Designing a minibinder for an anti-sigma factor antagonist

The target is an anti-sigma factor antagonist from Chrysiogenaceae.

Target sequence: MNKTVKNGVLVYQLAGEIEAKAGKALSSQIKTDLGSVAPSALLNFQDVTYMNSAGLRELIDIVKYCNKSGHKLKISNLPEDIREMFEFTNLTRVFAIFDTESQALASY

Starting binder: SFIEKLKEKIEELFDVVYKDGGEDDEPKARRLENLFFRLIRIVVKNVDSPDEMIDIAEELLDIFDRVEDGKKPDKDELLDALMKLIEAN

In silico complex, binder last:
């Protein structure tokens, strides 16, 4: 997973399958990085091909961490099937979701 | 009522976990995942606080993860845990 800093936001370029292993790795990395590198994180899903309930579980852990720690977490570029997962579960009420990375960065 | 709908979905979940030993048109794992997404939808829709939505979704997904690992939760414990999360609202 690639990470960069843009406009004071730590941007994670996610790719491939977000399942139990990949989700746990992302969660651990974000908890290590936030506060020490940047106060906010953006997850770009453009190159993500699949996510299951285990991946969603780890995203829930991340947003919980961010909300309790005062960090901001945003998501961009969701593939349609993953966007439908968030909409079906009503978790769009929990995650700040944007169509594009640029829109998400502009909202900080 | 919301509580009755919740109980019905929990019963459906337990039927899939404990009684469906054979294969059908949809794999057991996919059926369980769909049921958990429906449970999340039902509970999150009836809760106003984002922090409570997060806590409920986390708890349900933790239970699903244990069921996928072959650990069978006690039905009364699951219902009690969900009721506590809802009542904290």
């Amino acid at each position: 997973m690639n990470k960069t800093v843009k406009n004071g936001v730590l941007v994670y370029q996610l790719a491939g399958e977000i399942e139990a292993k990949a989700g746990k790795a992302l969660s651990s990395q974000i908890k290590t990085d936030l506060g020490s590198v940047a106060p906010s994180a953006l997850l770009n899903f453009q190159d993500v091909t699949y996510m299951n309930s285990a991946g969603l579980r780890e995203l829930i852990d991340i947003v919980k961490y961010c909300n309790k720690s005062g960090h901001k977490l945003k998501i961009s570029n969701l593939p349609e099937d993953i966007r439908e997962m968030f909409e079906f579960t009503n978790l769009t009420r929990v995650f700040a979701i944007f169509d594009t990375e640029s829109q998400a960065l502009a909202s900080y | 009522s919301f509580i009755e709908k919740l109980k019905e979905k929990i019963e459906e979940l337990f039927d899939v976990v404990y009684k469906d030993g054979g294969e059908d048109d949809e794999p057991k794992a996919r059926r369980l995942e769909n049921l958990f997404f429906r449970l999340i939808r039902i509970v999150v829709k009836n809760v106003d606080s984002p922090d409570e939505m997060i806590d409920i979704a986390e708890e349900l997904l933790d239970i699903f993860d244990r069921v996928e690992d072959g650990k069978k939760p006690d039905k009364d414990e699951l219902l009690d845990a969900l009721m506590k999360l809802i009542e904290a609202n």

All structures and binding outcomes here are computed predictions, not measurements.

1. What happens when the binder takes Glu26Arg and Leu35Ile in helix 2 and Phe64His in helix 3? Of the old residues, only Phe64 keeps contact with the target, resting against Ser53. The variant outperforms the start in silico and becomes the parent. His64 hydrogen-bonds to Ser53, while Arg26 and Ile35 make no lasting contact. A polar ring plausibly suits serine better, though the mutations are not tested separately.

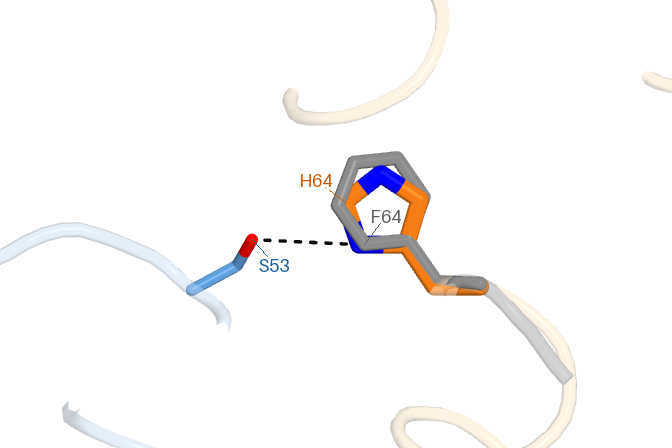
Phe64His beside target Ser53, with the old side chain gray, the new one orange and the target's residues blue. These views use one predicted model apiece and draw its polar contacts as dashes; the description keeps to bonds found in a majority of the models.

2. How do Arg41Pro in helix 2 and Asp48Glu in the following loop fare? Arg41 hydrogen-bonds to the backbone of target Phe88 and lies against Thr89, while Asp48 grazes target Arg93. Predicted binding is weaker, so the parent stays. Glu48 still grazes Arg93, but Pro41 loses contact, the binder shifts, and its Glu33 lets go of target Ser53. Proline may both distort the helix and remove an anchor.

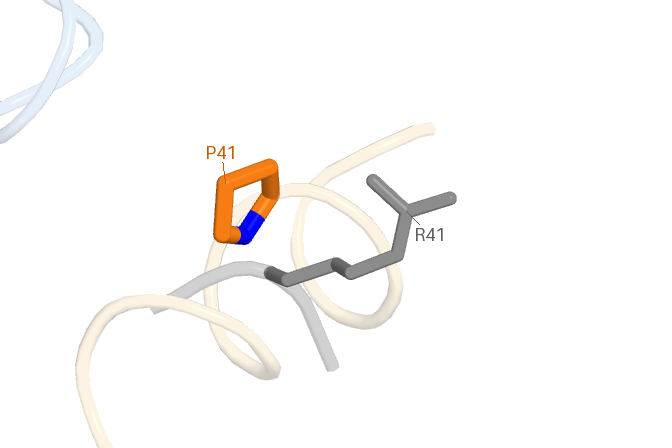
Arg41Pro, with the old binder laid onto the new pose.

3. What about Arg41Lys and Lys45Arg, which both keep their charge? Binder Arg41 holds the target's Phe88 backbone, and Lys45 brushes target Asn90 and Arg93. The result is a large predicted loss, and both are dropped. Lys41 lies against Phe88 and Thr89 and makes a backbone hydrogen bond with Asn90, but the bond to Phe88 is gone. Arg45 only skims Asn90. Charge alone probably cannot replace arginine's hydrogen-bonding geometry, though either mutation could contribute.

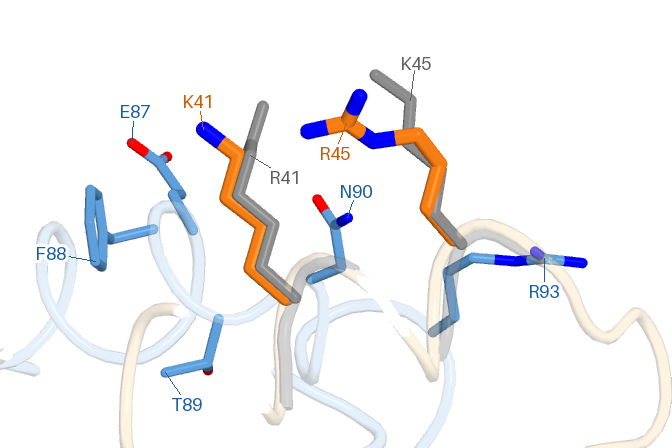
Arg41Lys and Lys45Arg near target Phe88, Thr89, Asn90 and Arg93.

4. Where do Phe37Tyr and Asp65Glu lead? Phe37, in binder helix 2, nestles among target Ser53, Met85, Phe88 and Thr89, while Asp65 in helix 3 has no steady partner. Predicted binding is stronger, and both mutations carry forward. Tyr37 keeps the ring's contacts and adds a hydrogen bond to the Ser53 backbone. Since Glu65 remains unengaged, the new hydroxyl is the likelier cause.

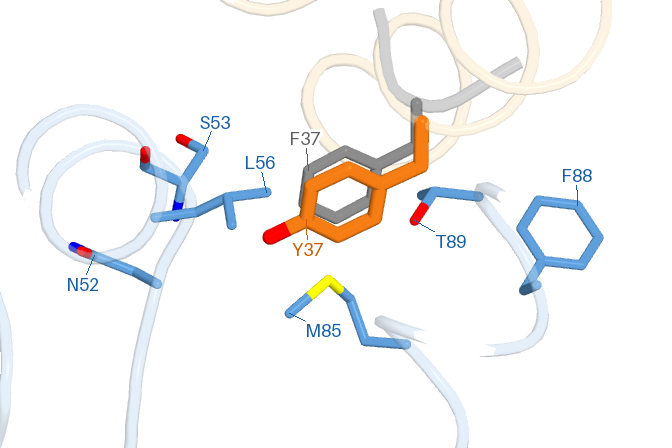
Phe37Tyr among target Ser53, Leu56, Met85, Phe88 and Thr89.

5. What does Ala57Gln do in binder helix 3, where the alanine's methyl group meets target Ile60? It underperforms by a wide margin in silico and is discarded. Gln57 hydrogen-bonds to the backbone of target Thr89 and reaches Leu91, but it leaves Ile60, and binder Ile40 loses Leu91. A new hydrogen bond apparently cannot pay for extra bulk in this hydrophobic spot.

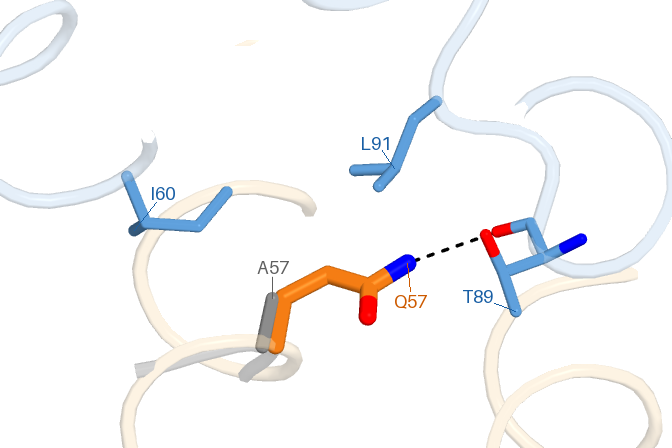
Ala57Gln near target Ile60, Thr89 and Leu91.

6. Does Glu33Asp, a shortening by one carbon, matter? Glu33 in binder helix 2 sits against target Ser53 and hydrogen-bonds to both its side chain and its backbone. The mutation brings a predicted gain and joins the parent. Asp33 keeps those bonds, binder His64 settles against Ser53, and binder Asp48 and Met53 engage target Arg93 and Asn90, although Ile40 loses Leu91. The shorter acid may hold the same bonds at less cost in flexibility.

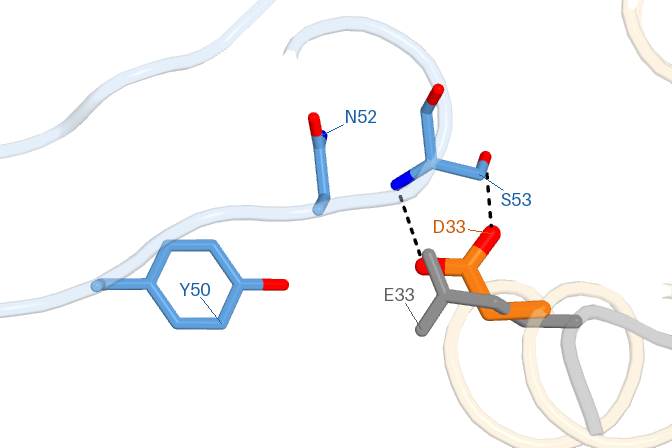
Glu33Asp with target Tyr50, Asn52 and Ser53.

7. What follows from Arg30Glu, a charge reversal at a helix 2 residue with no lasting target contact? Predicted binding weakens, and Arg30 stays. Glu30 just reaches target Tyr50, and binder Met53 slips off target Asn90. These small changes do not clearly explain the result.

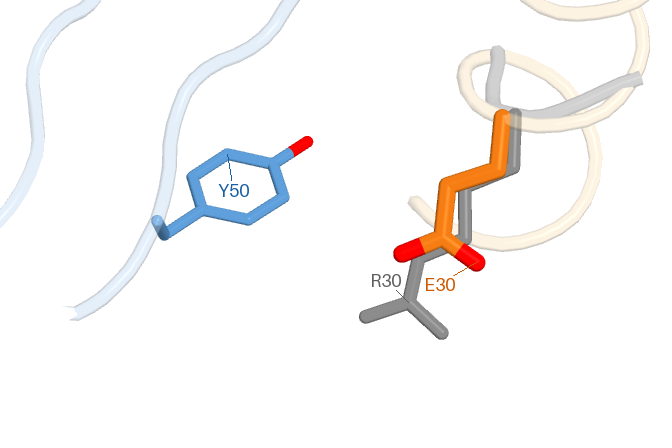
Arg30Glu near target Tyr50.

8. How does helix 3 respond to Glu58Ala, Leu61Arg and Asp62Glu together? Binder Glu58 and Asp62 form salt bridges with target Lys64 and Arg57 respectively, and Leu61 lies against target Leu56 and Arg57. The variant falls far below the parent in silico and is set aside. Both bridges vanish, as does the one from binder Asp55 to Lys64. Arg61 pairs with the target's Glu58 but brings positive charge close to Arg57. Although binder Glu68 picks up Arg57, this basic patch probably tolerates the overall change in charge poorly.

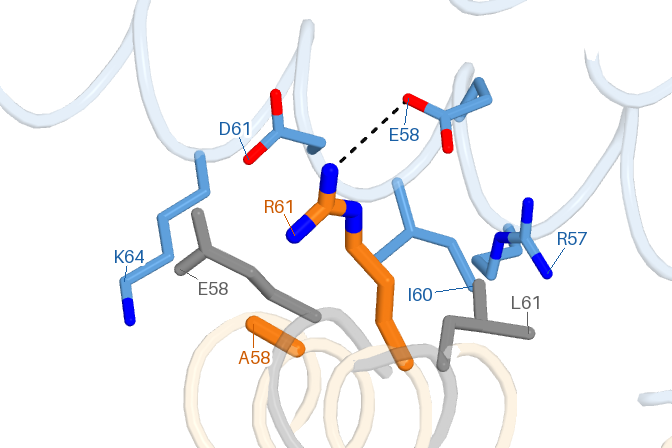
Leu61Arg and Glu58Ala near target Arg57, Glu58, Asp61 and Lys64, with the old binder laid onto the new pose.

9. What comes of Lys45Ala, given that this helix 2 lysine has no steady target contact in the current parent? Predicted binding is about the same, and the parent is retained. Ala45 is equally unengaged, and binder His64 eases away from target Ser53. The lysine side chain seems to contribute little.

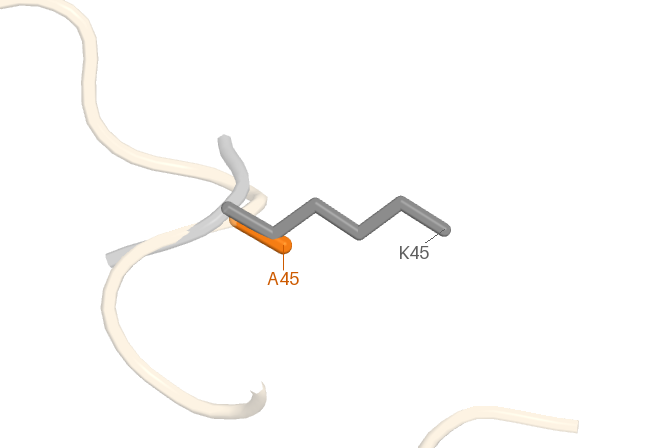
Lys45Ala on the binder.

10. What if helix 2 receives Ile40Pro and Arg41Glu? Ile40 touches target Thr89, while Arg41 rests on target Phe88 and bonds to its backbone. A large predicted loss rules the pair out. No reliable bound arrangement emerges, so new contacts cannot be read. Proline may disrupt the helix, and glutamate cannot donate arginine's hydrogen bond.

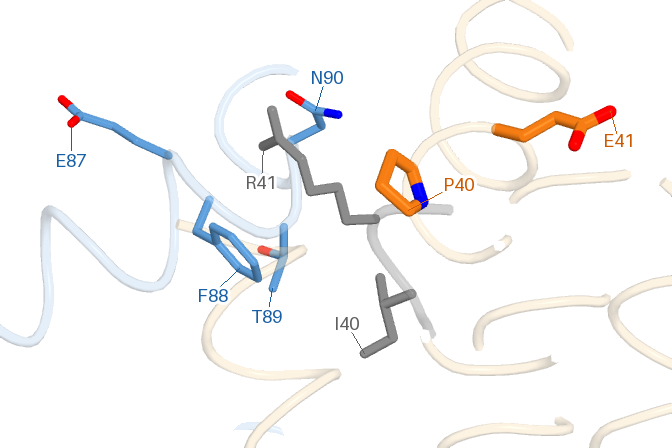
Arg41Glu and Ile40Pro, laid onto the earlier design's pose near target Glu87, Phe88, Thr89 and Asn90.

11. And Arg41Leu alone, replacing the binder's link to the target's Phe88 backbone with a hydrophobic side chain? It underperforms in silico, so arginine remains. Leu41 touches Thr89 but neither contacts nor bonds to Phe88. This single mutation supports the inference that arginine's hold on Phe88 matters, since no replacement so far has shown that bond.

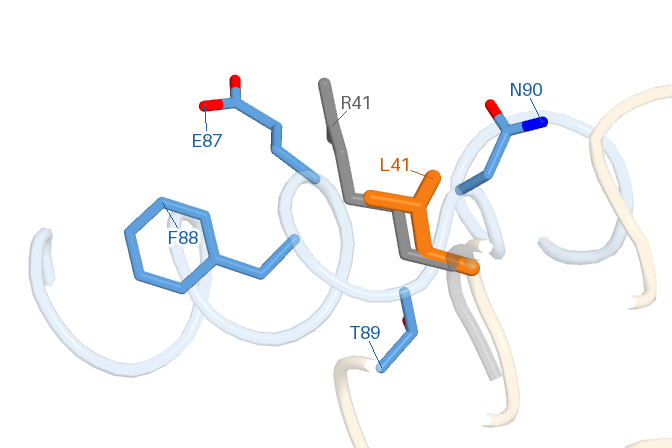
Arg41Leu near target Glu87, Phe88, Thr89 and Asn90.

12. How do Lys45Ala and Ala57Val combine? Binder Lys45 is unengaged, and Ala57 meets target Ile60. Predicted binding is weaker, and neither is kept. Val57 touches both Ile60 and Leu91, while binder Glu58 comes near the like-charged target Asp61. Lys45Ala alone was neutral, which points to valine. As with glutamine, the site seems to have little room beyond a methyl group.

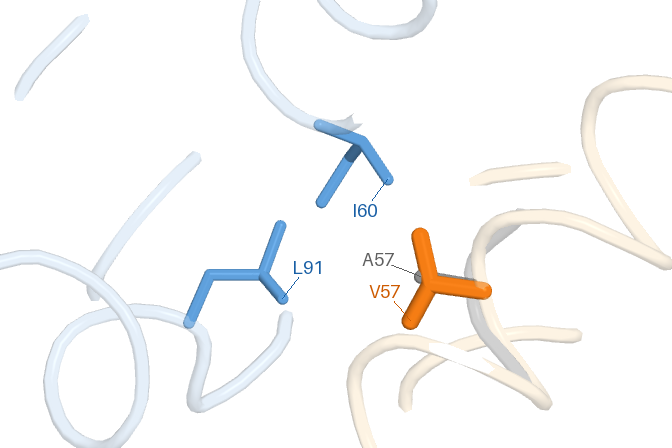
Ala57Val beside target Ile60 and Leu91.

13. What does Glu58Ala do by itself, when the binder's glutamate lies along target Lys64 and forms a salt bridge with it? There is a predicted loss, and the parent stands. Ala58 only grazes target Arg57 and Ile60. The missing charge pair and lost side-chain contact are the likely reasons.

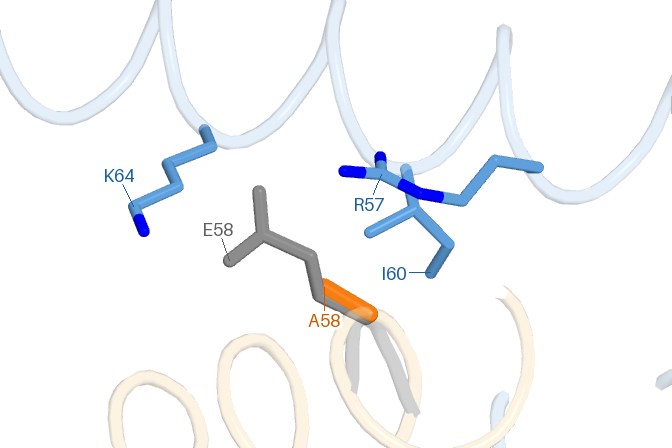
Glu58Ala facing target Arg57, Ile60 and Lys64.

14. What of the conservative set Ile40Leu, Glu58Asp and Asp62Glu? These binder residues meet target Thr89, Lys64 and Arg57 respectively, the acids through salt bridges. Predicted binding is much weaker, and the set is rejected. Leu40 adds target Leu91, and Asp58 bridges to Arg57 and Lys64. Glu62 touches Arg57 without a salt bridge, while binder Glu65 gains one. Side-chain length may matter, but these contacts hardly account for so large a drop.

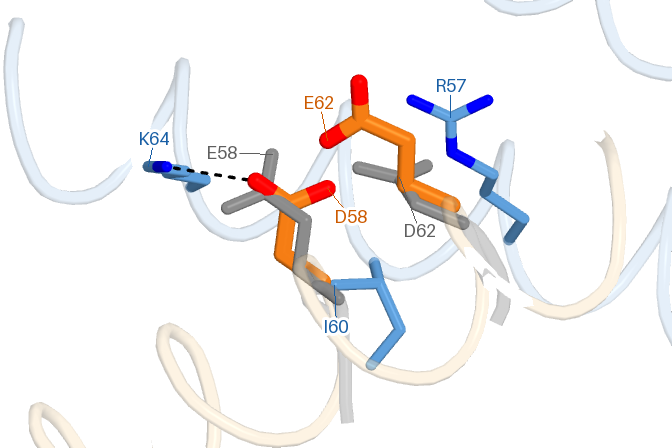
Glu58Asp and Asp62Glu near target Arg57, Ile60 and Lys64.

15. How does Asp62Ser fare in place of the binder aspartate that pairs with target Arg57? The variant underperforms the parent in silico and is not adopted. Ser62 merely brushes Arg57. Binder Glu65 takes over the salt bridge, and binder Glu58 nears target Asp61. Aspartate seems best placed for this pairing, which glutamate at 62 also failed to make.

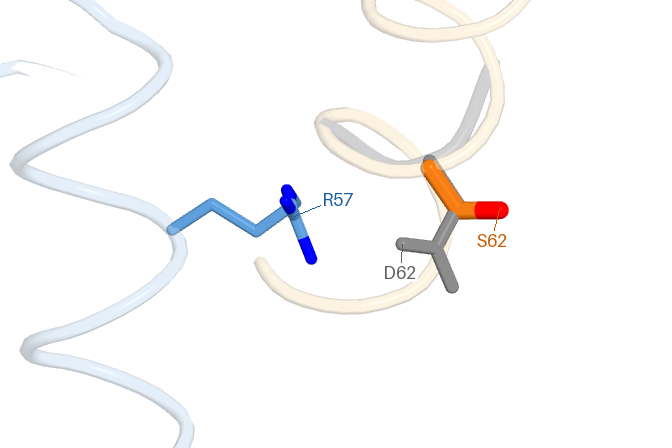
Asp62Ser beside target Arg57.

16. What do Val43Met and Val44Ile bring to helix 2? Val43 has no steady target contact, and Val44 only skims target Thr89, Asn90 and Arg93. They yield a predicted gain and become part of the parent. Met43 stays unengaged, but Ile44 rests on Asn90 and makes a backbone hydrogen bond with Arg93. Binder Ile40, Arg41 and Lys45 gain contacts with Leu91, Thr89 and Arg93, while Asp48 and Met53 give up Arg93 and Asn90. Isoleucine may seat the helix more snugly, though methionine could help indirectly.

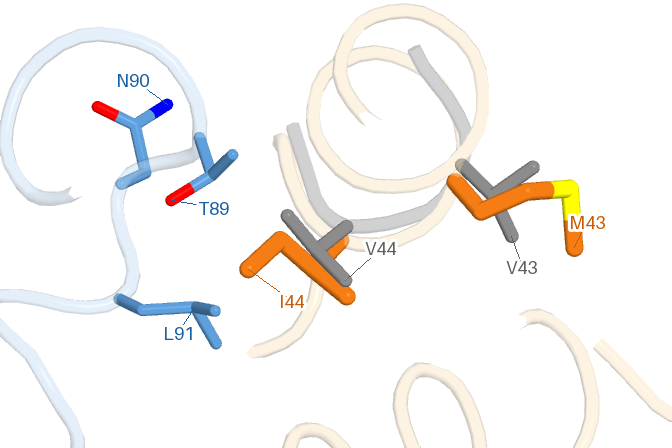
Val44Ile and Val43Met near target Thr89, Asn90 and Leu91.

17. What happens with Ala57Val and Asp62Pro in helix 3? Binder Ala57 touches target Ile60, and Asp62 pairs with target Arg57. The predicted loss is large, and both are dropped. The binder finds no dependable placement. Valine was already suspect, and proline removes the acid and probably strains the helix.

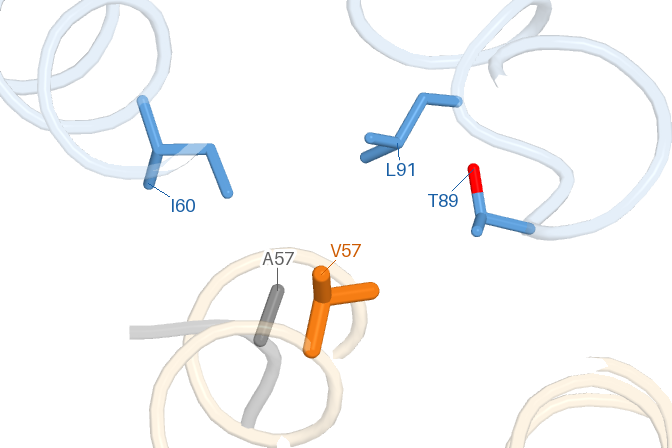
Ala57Val near target Ile60, Thr89 and Leu91.

18. Does Leu82Ala register, when this leucine in binder helix 4 has no lasting target contact? Predicted binding is far weaker, so leucine stays. Ala82 makes no contact either, and binder Glu58 loses touch with target Ile60. That explains little, but the leucine may support the fold that positions the binding helices.

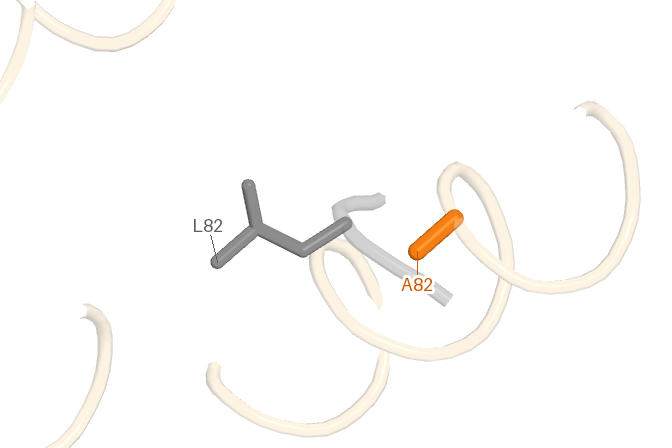
Leu82Ala, with the old binder laid onto the new pose.

19. How do Arg38Glu and Glu58Ala work together? Binder Arg38 lies against target Phe88, while Glu58 now touches target Ile60 and bridges to Arg57 and Lys64. The variant roughly ties the parent in silico and does not replace it. Glu38 keeps the Phe88 contact, and Ala58 loses its salt bridges. Since Glu58Ala alone hurt an earlier parent, Arg38Glu may compensate, but the contacts do not show how.

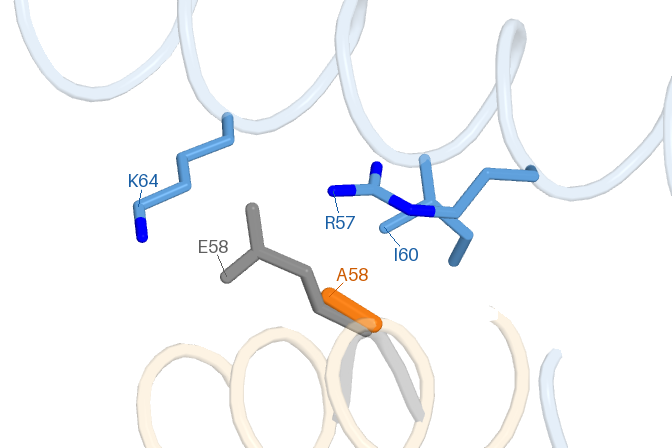
Glu58Ala near target Arg57, Ile60 and Lys64.

The best design is variant 16, carrying Glu26Arg, Glu33Asp, Leu35Ile, Phe37Tyr, Val43Met, Val44Ile, Phe64His and Asp65Glu. It far outperforms the start in silico, and its interface is predicted with confidence.

Final binder: SFIEKLKEKIEELFDVVYKDGGEDDRPKARRLDNIFYRLIRIMIKNVDSPDEMIDIAEELLDIHERVEDGKKPDKDELLDALMKLIEAN

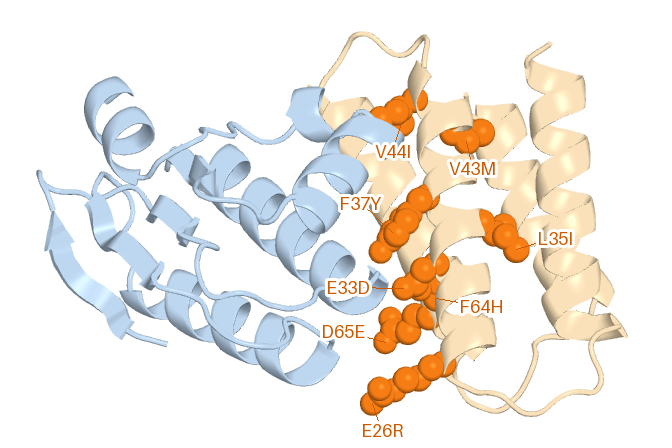
The whole final complex, with the target pale blue, the binder pale orange and side chains that differ from the start as orange spheres.

What, then, does this target want? The predictions favor hydrogen-bonding partners around its Ser53: a short acid at binder position 33, tyrosine at 37 and histidine at 64, with the tyrosine ring also covering target Leu56, Met85, Phe88 and Thr89. They favor arginine at 41 for the Phe88 backbone, and isoleucines at 40 and 44 for target Leu91 and Asn90. On helix 3, they favor a small alanine at 57 against target Ile60. The hydrophobic binder residues Met53, Ile54 and Leu61 stay in place, covering target Val94, Val63 and Leu56. The target's Arg57 and Lys64 are best met by the binder's Asp55, Glu58 and Asp62, although the evidence at 58 is mixed.

The predictions argue against prolines in the binding helices, replacing Arg41, enlarging Ala57 and placing positive charge beside target Arg57. They also favor keeping the binder's Arg30 and Leu82, which appear to matter without holding the target directly.